The starting design is a 118-residue nanobody modelled against a HigA family addiction module antitoxin from Hyphomicrobiales. It sits on a largely helical surface, with its CDR2 loop making most of the contacts. Nothing here was measured: the structures and the effects on binding are all computed predictions.

Target sequence: MALMISPPLHPGEYLREELLVPLDLPPERLAEALHVPAAAVHRLLDEESVVTAELALRLSAFFGTSAEFWLNLQQAFDLAVAAERLSSDLATIERFARA

Starting design: QVQLVEYGGGSVQAGGYLRLSCVASGSTSSIYMMGWYRQAPGKERELVASIFPRDLTDYADSVKGRFTISRDNAKNTVYLQMNSLKPEDTAVYYCAARDLLGLGALYWGQGTQVTVSS

Predicted structure:
Amino acid sequence: MALMISPPLHPGEYLREELLVPLDLPPERLAEALHVPAAAVHRLLDEESVVTAELALRLSAFFGTSAEFWLNLQQAFDLAVAAERLSSDLATIERFARA
Amino acid sequence: QVQLVEYGGGSVQAGGYLRLSCVASGSTSSIYMMGWYRQAPGKERELVASIFPRDLTDYADSVKGRFTISRDNAKNTVYLQMNSLKPEDTAVYYCAARDLLGLGALYWGQGTQVTVSS
């Protein structure tokens, strides 16, 4: 049986570990490039905020992704966290079954 | 300098499949994205699929569910599996890469023709 391999990937973790660290790109320089306050970048990198549609568009313009790239990361994270929190309650919801 | 060479283009009938590959050589250690763009006659070059660190992928809406991008890091090679091909997929397909040290600048291959006949 394969275990669920890892906790869900936060978009801030991805941005920090896979893009900023290898690029040696300081968060302040990213904030300047994205035209956002440095505090907004720090909150995301600390995994304390979500990627909004606006921020997804700015990230996509800078890194060459689609905006949906970032929103899908956020969606996958949110679903994983919510599913764990809600698992017992969701198990009591009956599937709709009218033909 | 990064050099990109595409392989696998050709002609197929609608509903068919092709697999493209792109081999990167040269100073490849700072590439953070590889992908495929295409340009049909009279149209602008558009992103088809791209692959980023941790094999996260990004697709144009028009190819989702039909095309799959993948990568073999040991060979510095990216692949595009194209299934359920349609005449509107006819284009020159270009491999592309984005380099960390070049401020995200795109490197391009010379392109390979894909023709899908109805």

Residues are numbered sequentially along each chain, not by an antibody scheme. In the binder's CDR2, Phe52 rests against target Thr65 and Phe69, and Leu56 against target Tyr14, Phe69 and Leu73. Binder Pro53 touches target Glu18, and its backbone hydrogen-bonds to target Tyr14. Binder Arg54 forms salt bridges with target Glu13 and Glu18, while binder Asp58 hydrogen-bonds to target Ser66. From CDR1, Tyr32 meets target Leu19 and hydrogen-bonds to the backbone of target Phe63. From CDR3, Leu100 lies against target Pro22 and Leu23.

Every substitution is in the binder. Each design is built on, and compared with, the best so far, called the reference.

How does predicted affinity change on taking proline 53 to glutamate and leucine 100 to phenylalanine?

Prediction: It falls sharply. The design has no reliable pose, so its contacts cannot be read. Glu53 would put a negative charge beside target Glu18, and Phe100 a larger group against target Pro22 and Leu23. Either could be responsible.

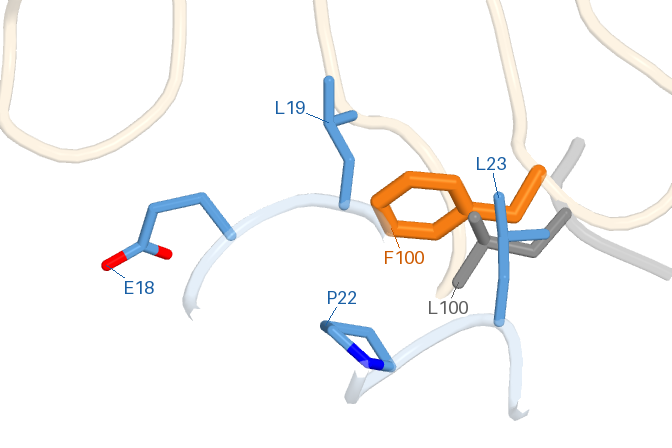
Leucine 100 to phenylalanine beside target Pro22 and Leu23, with the old side chain gray, the new one orange and target residues blue. The close-ups each come from a single predicted structure, whose polar contacts are dashed; some don't hold up in repeat predictions, and the text doesn't count them.

What is the binding verdict on tyrosine 32 to aspartate with leucine 56 to glutamate?

Prediction: Unfavorable, with much weaker binding expected. The binder can no longer be placed with confidence. Both original side chains cover hydrophobic target surface, Tyr32 at Leu19 and Leu56 at Tyr14, Phe69 and Leu73. Burying carboxylates there is probably costly, though the two effects cannot be separated.

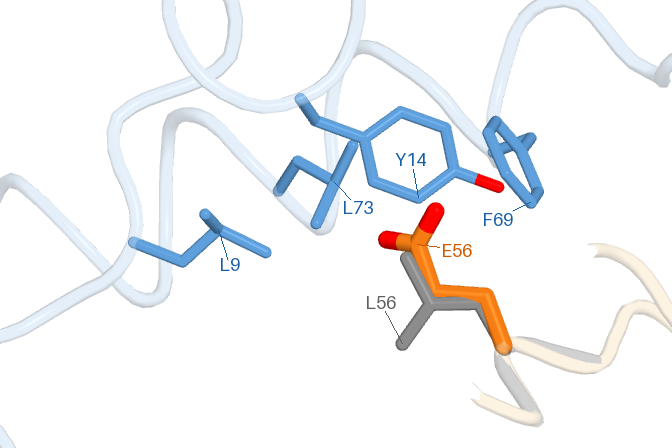
Leucine 56 to glutamate, laid onto the reference pose near target Tyr14, Phe69 and Leu73.

How should phenylalanine 52 to threonine bind relative to the reference?

Prediction: Binding is likely to be severely impaired. The ring lies against target Thr65 and Phe69, and without it no dependable pose emerges. Threonine is presumably too short and polar to fill that space.

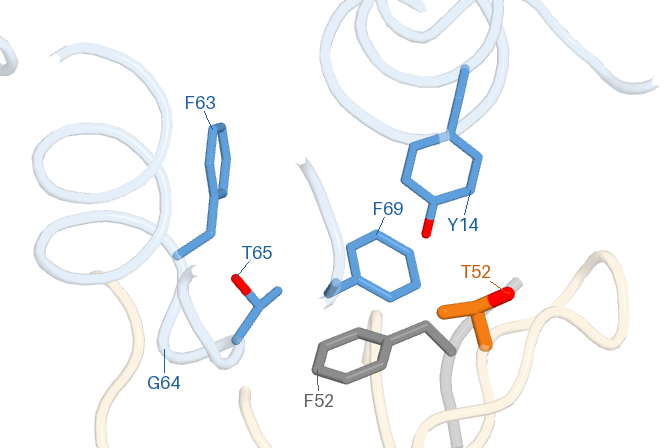
Phenylalanine 52 to threonine, with target Thr65 and Phe69.

Is the effect of alanine 105 to glycine on affinity positive, negative or null?

Prediction: Positive, and this design becomes the reference. Neither residue at this CDR3 position touches the target consistently, so contacts do not explain the computed gain. Glycine allows backbone angles that alanine disfavors, which might help the loop settle.

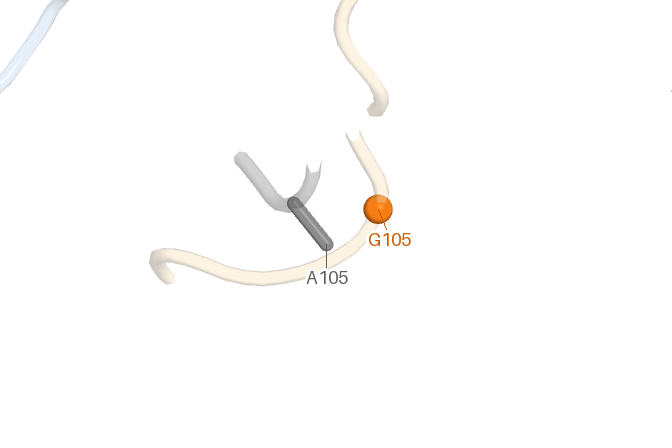
Alanine 105 to glycine, with no target residue close enough to draw.

What happens to predicted affinity with phenylalanine 52 to tryptophan?

Prediction: It rises, and Trp52 joins Gly105 in the reference. The larger ring keeps target Thr65 and Phe69 and also reaches target Leu19. Elsewhere, binder Leu100 picks up contact with target Pro22, while binder Tyr32 loses its hydrogen bond and packing with target Phe63. Fuller coverage of hydrophobic surface appears to outweigh that loss.

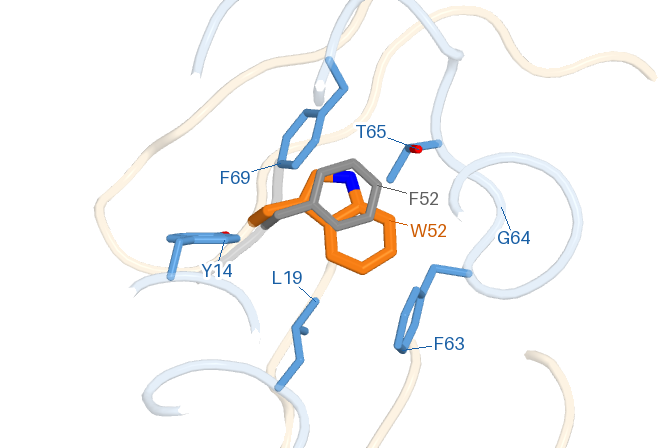
Phenylalanine 52 to tryptophan among target Leu19, Thr65 and Phe69.

What is the verdict on proline 53 to valine?

Prediction: Unfavorable, with far weaker modelled binding. Valine keeps the backbone hydrogen bond to target Tyr14 and the contact with target Glu18, and even adds packing against Tyr14, so the contacts do not account for the drop. Proline's ring restricts the backbone and may hold CDR2 in its binding shape.

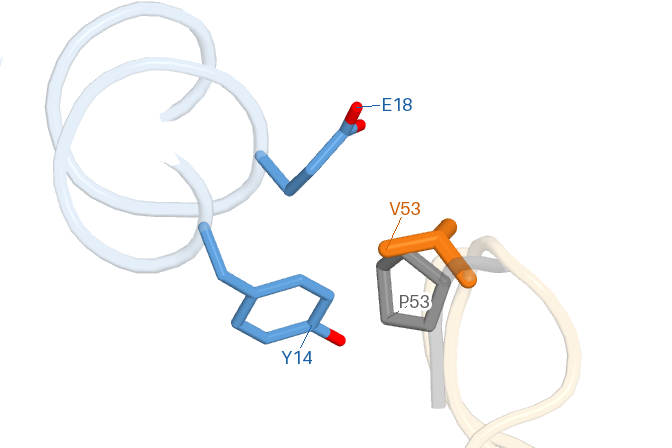
Proline 53 to valine beside target Tyr14 and Glu18.

Relative to the reference, what is expected of aspartate 58 to tyrosine?

Prediction: Greatly impaired binding. Asp58 hydrogen-bonds to both the backbone and the side chain of target Ser66 and touches target Phe69, whereas the tyrosine design finds no convincing pose. A compact carboxylate can accept both bonds at once, an arrangement that a long, neutral ring probably cannot copy.

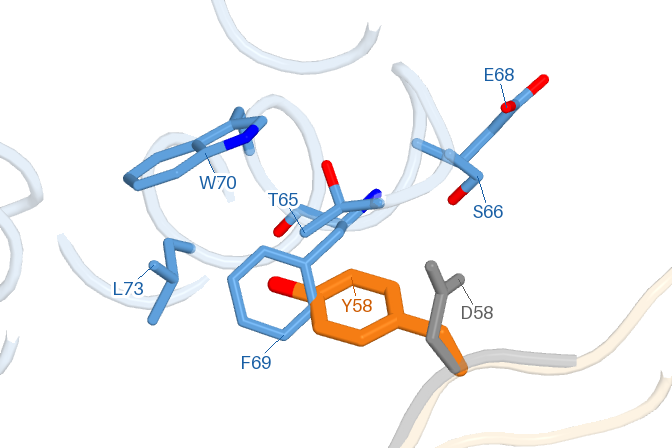
Aspartate 58 to tyrosine, laid onto the reference pose near target Ser66 and Phe69.

Does tyrosine 32 to phenylalanine have a positive, negative or null effect on affinity?

Prediction: Essentially null, so the reference keeps Tyr32. Both rings lie against target Leu19 and Leu23, and in the new design binder Arg98 gains a hydrogen bond to the backbone of target Phe63. The tyrosine's own bond to Phe63 is already absent with Trp52, which may be why its hydroxyl is dispensable.

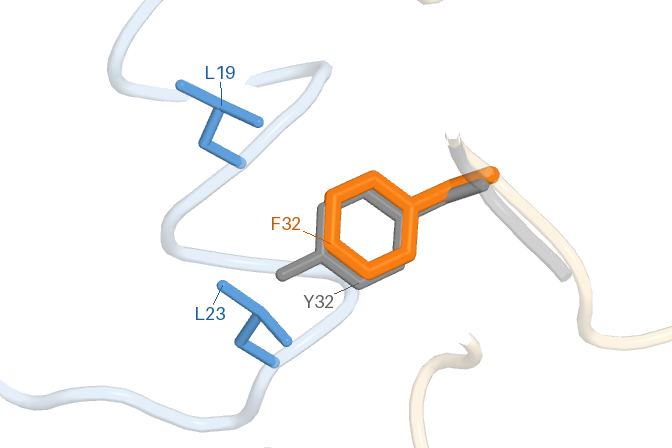
Tyrosine 32 to phenylalanine, with target Leu19 and Leu23.

How does predicted affinity respond to leucine 56 to tyrosine?

Prediction: It falls steeply. Tyrosine meets the same target residues, Tyr14, Phe69 and Leu73, but binder Arg54 loses its salt bridge to target Glu13. The bulkier ring may shift the loop, so that a residue which keeps its own contacts spoils a neighbor's.

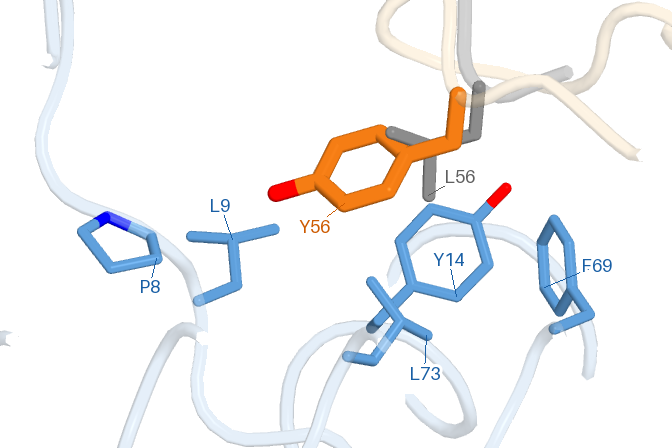
Leucine 56 to tyrosine against target Tyr14, Phe69 and Leu73.

What is the binding verdict on arginine 54 to aspartate with aspartate 58 to glutamine?

Prediction: Strongly unfavorable. No trustworthy pose remains. Asp54 would face target Glu13 and Glu18 with a like charge where arginine forms salt bridges, and Gln58 would bring a longer, neutral side chain to target Ser66. Both are plausible causes of the computed loss.

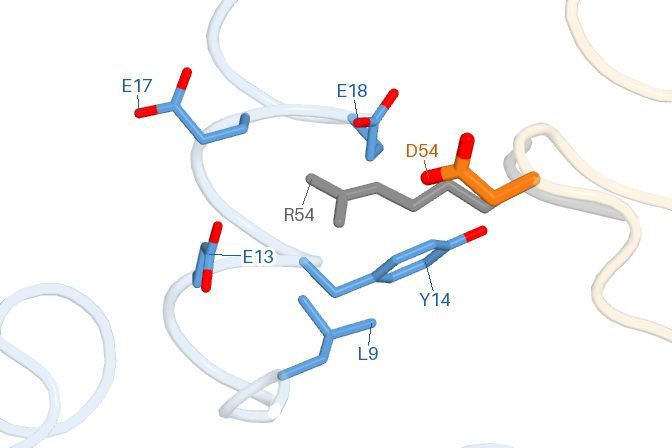
Arginine 54 to aspartate, laid onto the reference pose near target Glu13 and Glu18.

How is proline 53 to methionine expected to compare with the reference?

Prediction: Binding is likely impaired, though less than with valine. Methionine preserves the backbone bond to target Tyr14 and the contact with target Glu18, but binder Trp52 no longer reaches target Leu19. This fits the idea that proline helps position the ring next to it.

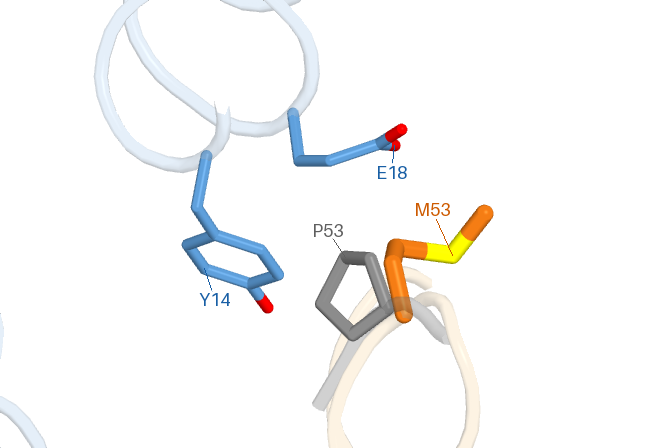
Proline 53 to methionine beside target Tyr14 and Glu18.

Is proline 53 to tryptophan positive, negative or null for affinity?

Prediction: Negative, by a large margin. The binder's placement becomes too uncertain to assign contacts. Tryptophan gives up proline's backbone constraint and may also be too large for the space beside target Tyr14 and Glu18.

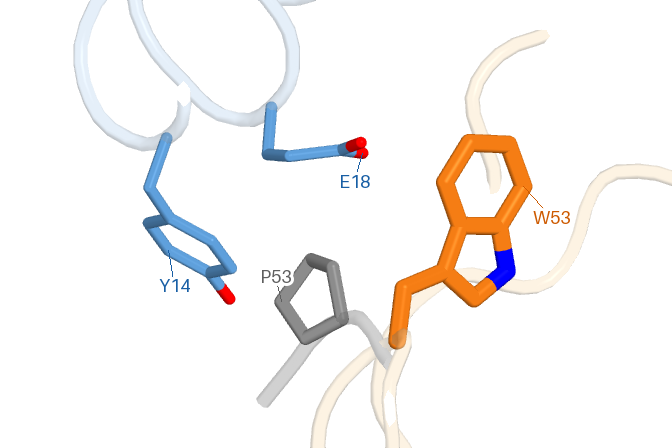
Proline 53 to tryptophan, with target Tyr14 and Glu18.

What change in predicted affinity follows proline 53 to leucine?

Prediction: A large fall. Like proline, leucine bonds through its backbone to target Tyr14 and touches target Glu18, so the contacts offer no explanation. Since valine, methionine and tryptophan also lose ground, proline's shape seems to matter more than hydrophobic bulk.

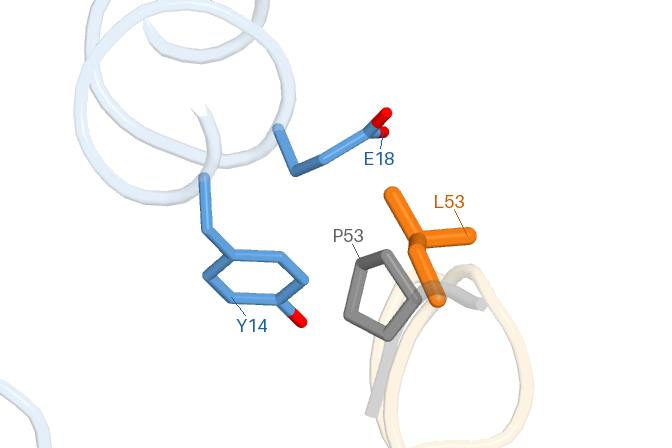
Proline 53 to leucine near target Tyr14 and Glu18.

What is the verdict on tryptophan 52 to tyrosine?

Prediction: Unfavorable, with much weaker binding expected. Tyrosine keeps target Thr65 and Phe69 but loses target Leu19. It adds a hydrogen bond to the backbone of target Gly64, and binder Tyr32 regains its bond to target Phe63. These bonds apparently cannot replace the larger ring's packing, perhaps because polar groups must shed water to form them.

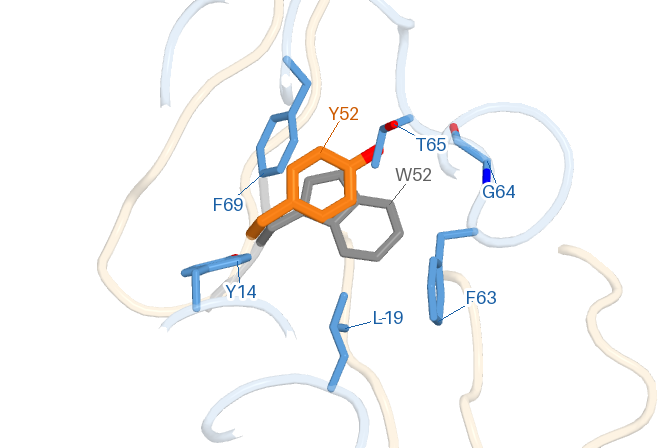
Tryptophan 52 to tyrosine among target Leu19, Gly64, Thr65 and Phe69.

How should leucine 100 to valine with leucine 101 to glutamate bind relative to the reference?

Prediction: Binding is likely improved, and both substitutions are carried forward. In the outgoing reference, Leu100 touches only target Pro22, whereas Val100 meets both Pro22 and Leu23. Binder Arg54 also gains contact with target Tyr14. Position 101 has no lasting target contact before or after. Valine may fit more snugly, and glutamate may suit a position facing solvent, but neither can be credited alone.

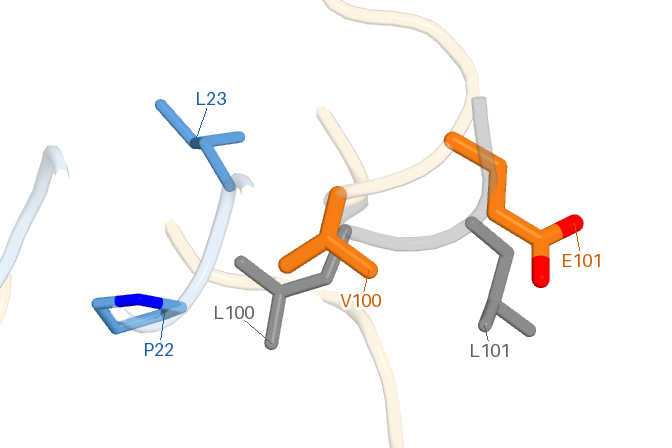
Leucine 100 to valine and leucine 101 to glutamate, with target Pro22 and Leu23.

Is the joint effect of tryptophan 52 to leucine and proline 53 to methionine positive, negative or null?

Prediction: Strongly negative. Leu52 keeps target Phe69 but loses target Leu19 and Thr65, while Met53 retains proline's contacts. New contacts from binder Tyr32 to target Phe63, and from binder Met33 to target Gly64, do not compensate. Met53 is unfavorable by itself in an earlier design, and the smaller residue at 52 probably adds to the cost.

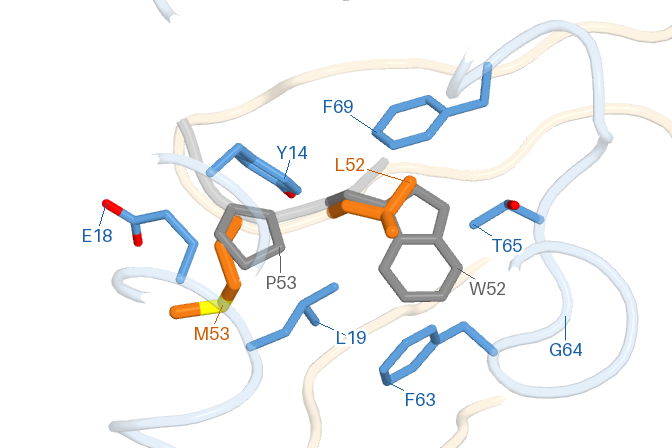
Tryptophan 52 to leucine and proline 53 to methionine, with target Tyr14, Glu18, Leu19, Thr65 and Phe69.

How does predicted affinity change with proline 53 to arginine and arginine 54 to aspartate?

Prediction: It drops sharply. The design has no well-defined pose. It lacks proline's constraint and would set an acid next to target Glu13 and Glu18. An arginine one position earlier does not rescue it, perhaps because a side chain there points in a different direction.

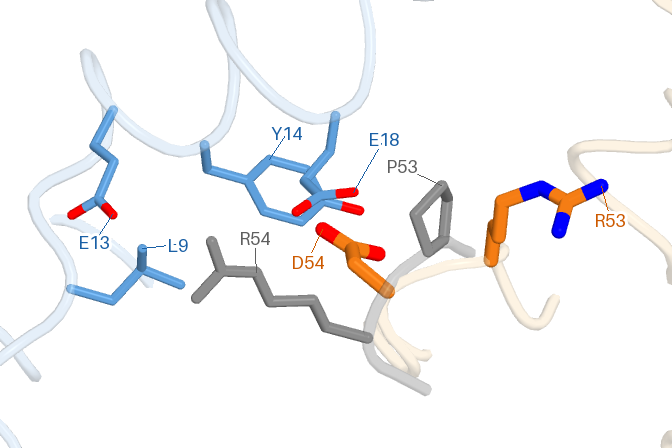
Proline 53 to arginine and arginine 54 to aspartate, laid onto the reference pose near target Glu13, Tyr14 and Glu18.

What is the binding verdict on tryptophan 52 to phenylalanine?

Prediction: Unfavorable, with weaker modelled binding. Phenylalanine holds target Thr65 and Phe69 but not Leu19, and binder Arg54 loses its salt bridge to target Glu13. Binder Pro53 now touches target Leu19 and binder Tyr32 recovers target Phe63, yet this is not enough. The preference for tryptophan thus persists with the altered CDR3.

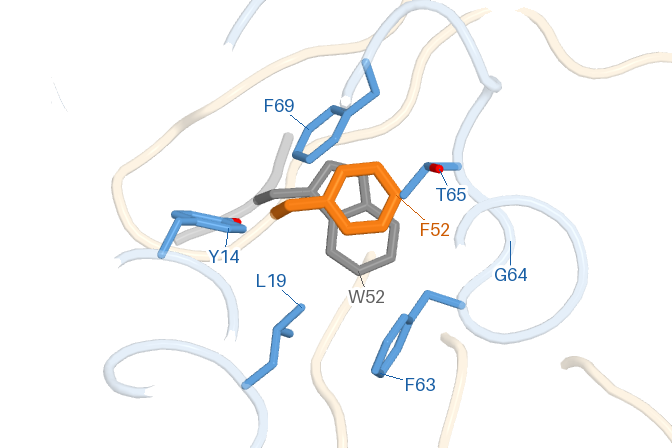
Tryptophan 52 to phenylalanine among target Leu19, Thr65 and Phe69.

What binding is expected of aspartate 58 to histidine, relative to the reference?

Prediction: It is likely to be greatly impaired. The binder cannot be placed reliably. Histidine can form hydrogen bonds, but like tyrosine it is a bulkier ring with no negative charge, and it probably cannot reproduce aspartate's paired bonds to target Ser66.

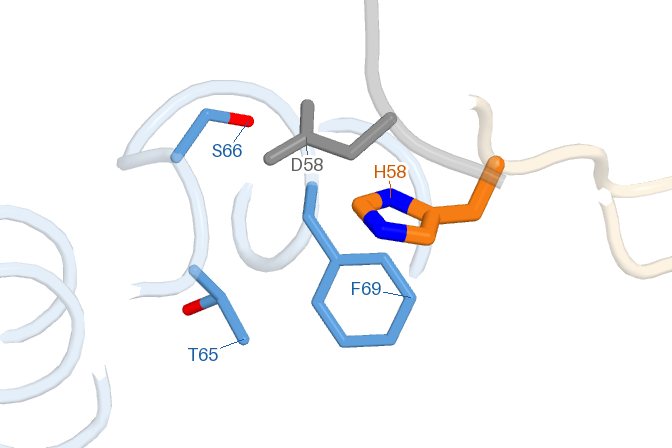
Aspartate 58 to histidine near target Thr65, Ser66 and Phe69.

The best design overall carries phenylalanine 52 to tryptophan, leucine 100 to valine, leucine 101 to glutamate and alanine 105 to glycine. It is predicted to bind far better than the starting design, and its interface is modelled with confidence.

Final design: QVQLVEYGGGSVQAGGYLRLSCVASGSTSSIYMMGWYRQAPGKERELVASIWPRDLTDYADSVKGRFTISRDNAKNTVYLQMNSLKPEDTAVYYCAARDVEGLGGLYWGQGTQVTVSS

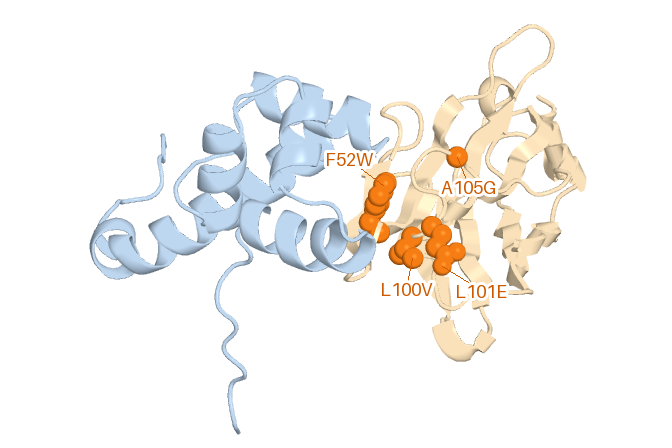
The final complex, with the target pale blue, the binder pale orange and the side chains that differ from the start as orange spheres.

Against this target, the predictions favor an interface carried by the binder's CDR2. Position 52 does best with tryptophan, which spans target Leu19, Thr65 and Phe69. Position 53 favors proline, probably for loop shape. Leucine suits position 56, against target Tyr14, Phe69 and Leu73, and aspartate suits 58, where it bonds to target Ser66. Arginine at 54 complements target Glu13 and Glu18, although it is only ever replaced alongside another substitution.

Around that core, the predictions favor hydrophobic contact: an aromatic ring at binder position 32, with or without a hydroxyl, on target Leu19 and Leu23, and aliphatic side chains in CDR3. In the final model, binder Val100 covers target Pro22 and Leu23, and the unvaried binder Leu103 covers target Leu23 and Phe62. Binder Gly105 is favored without steady target contact, as is Glu101 when paired with Val100.

The predictions argue against smaller side chains at 52, replacing the proline at 53, and aromatic rings at 56 or 58. On the less direct evidence of paired substitutions, they also disfavor acidic residues facing the target's glutamates or its hydrophobic patches.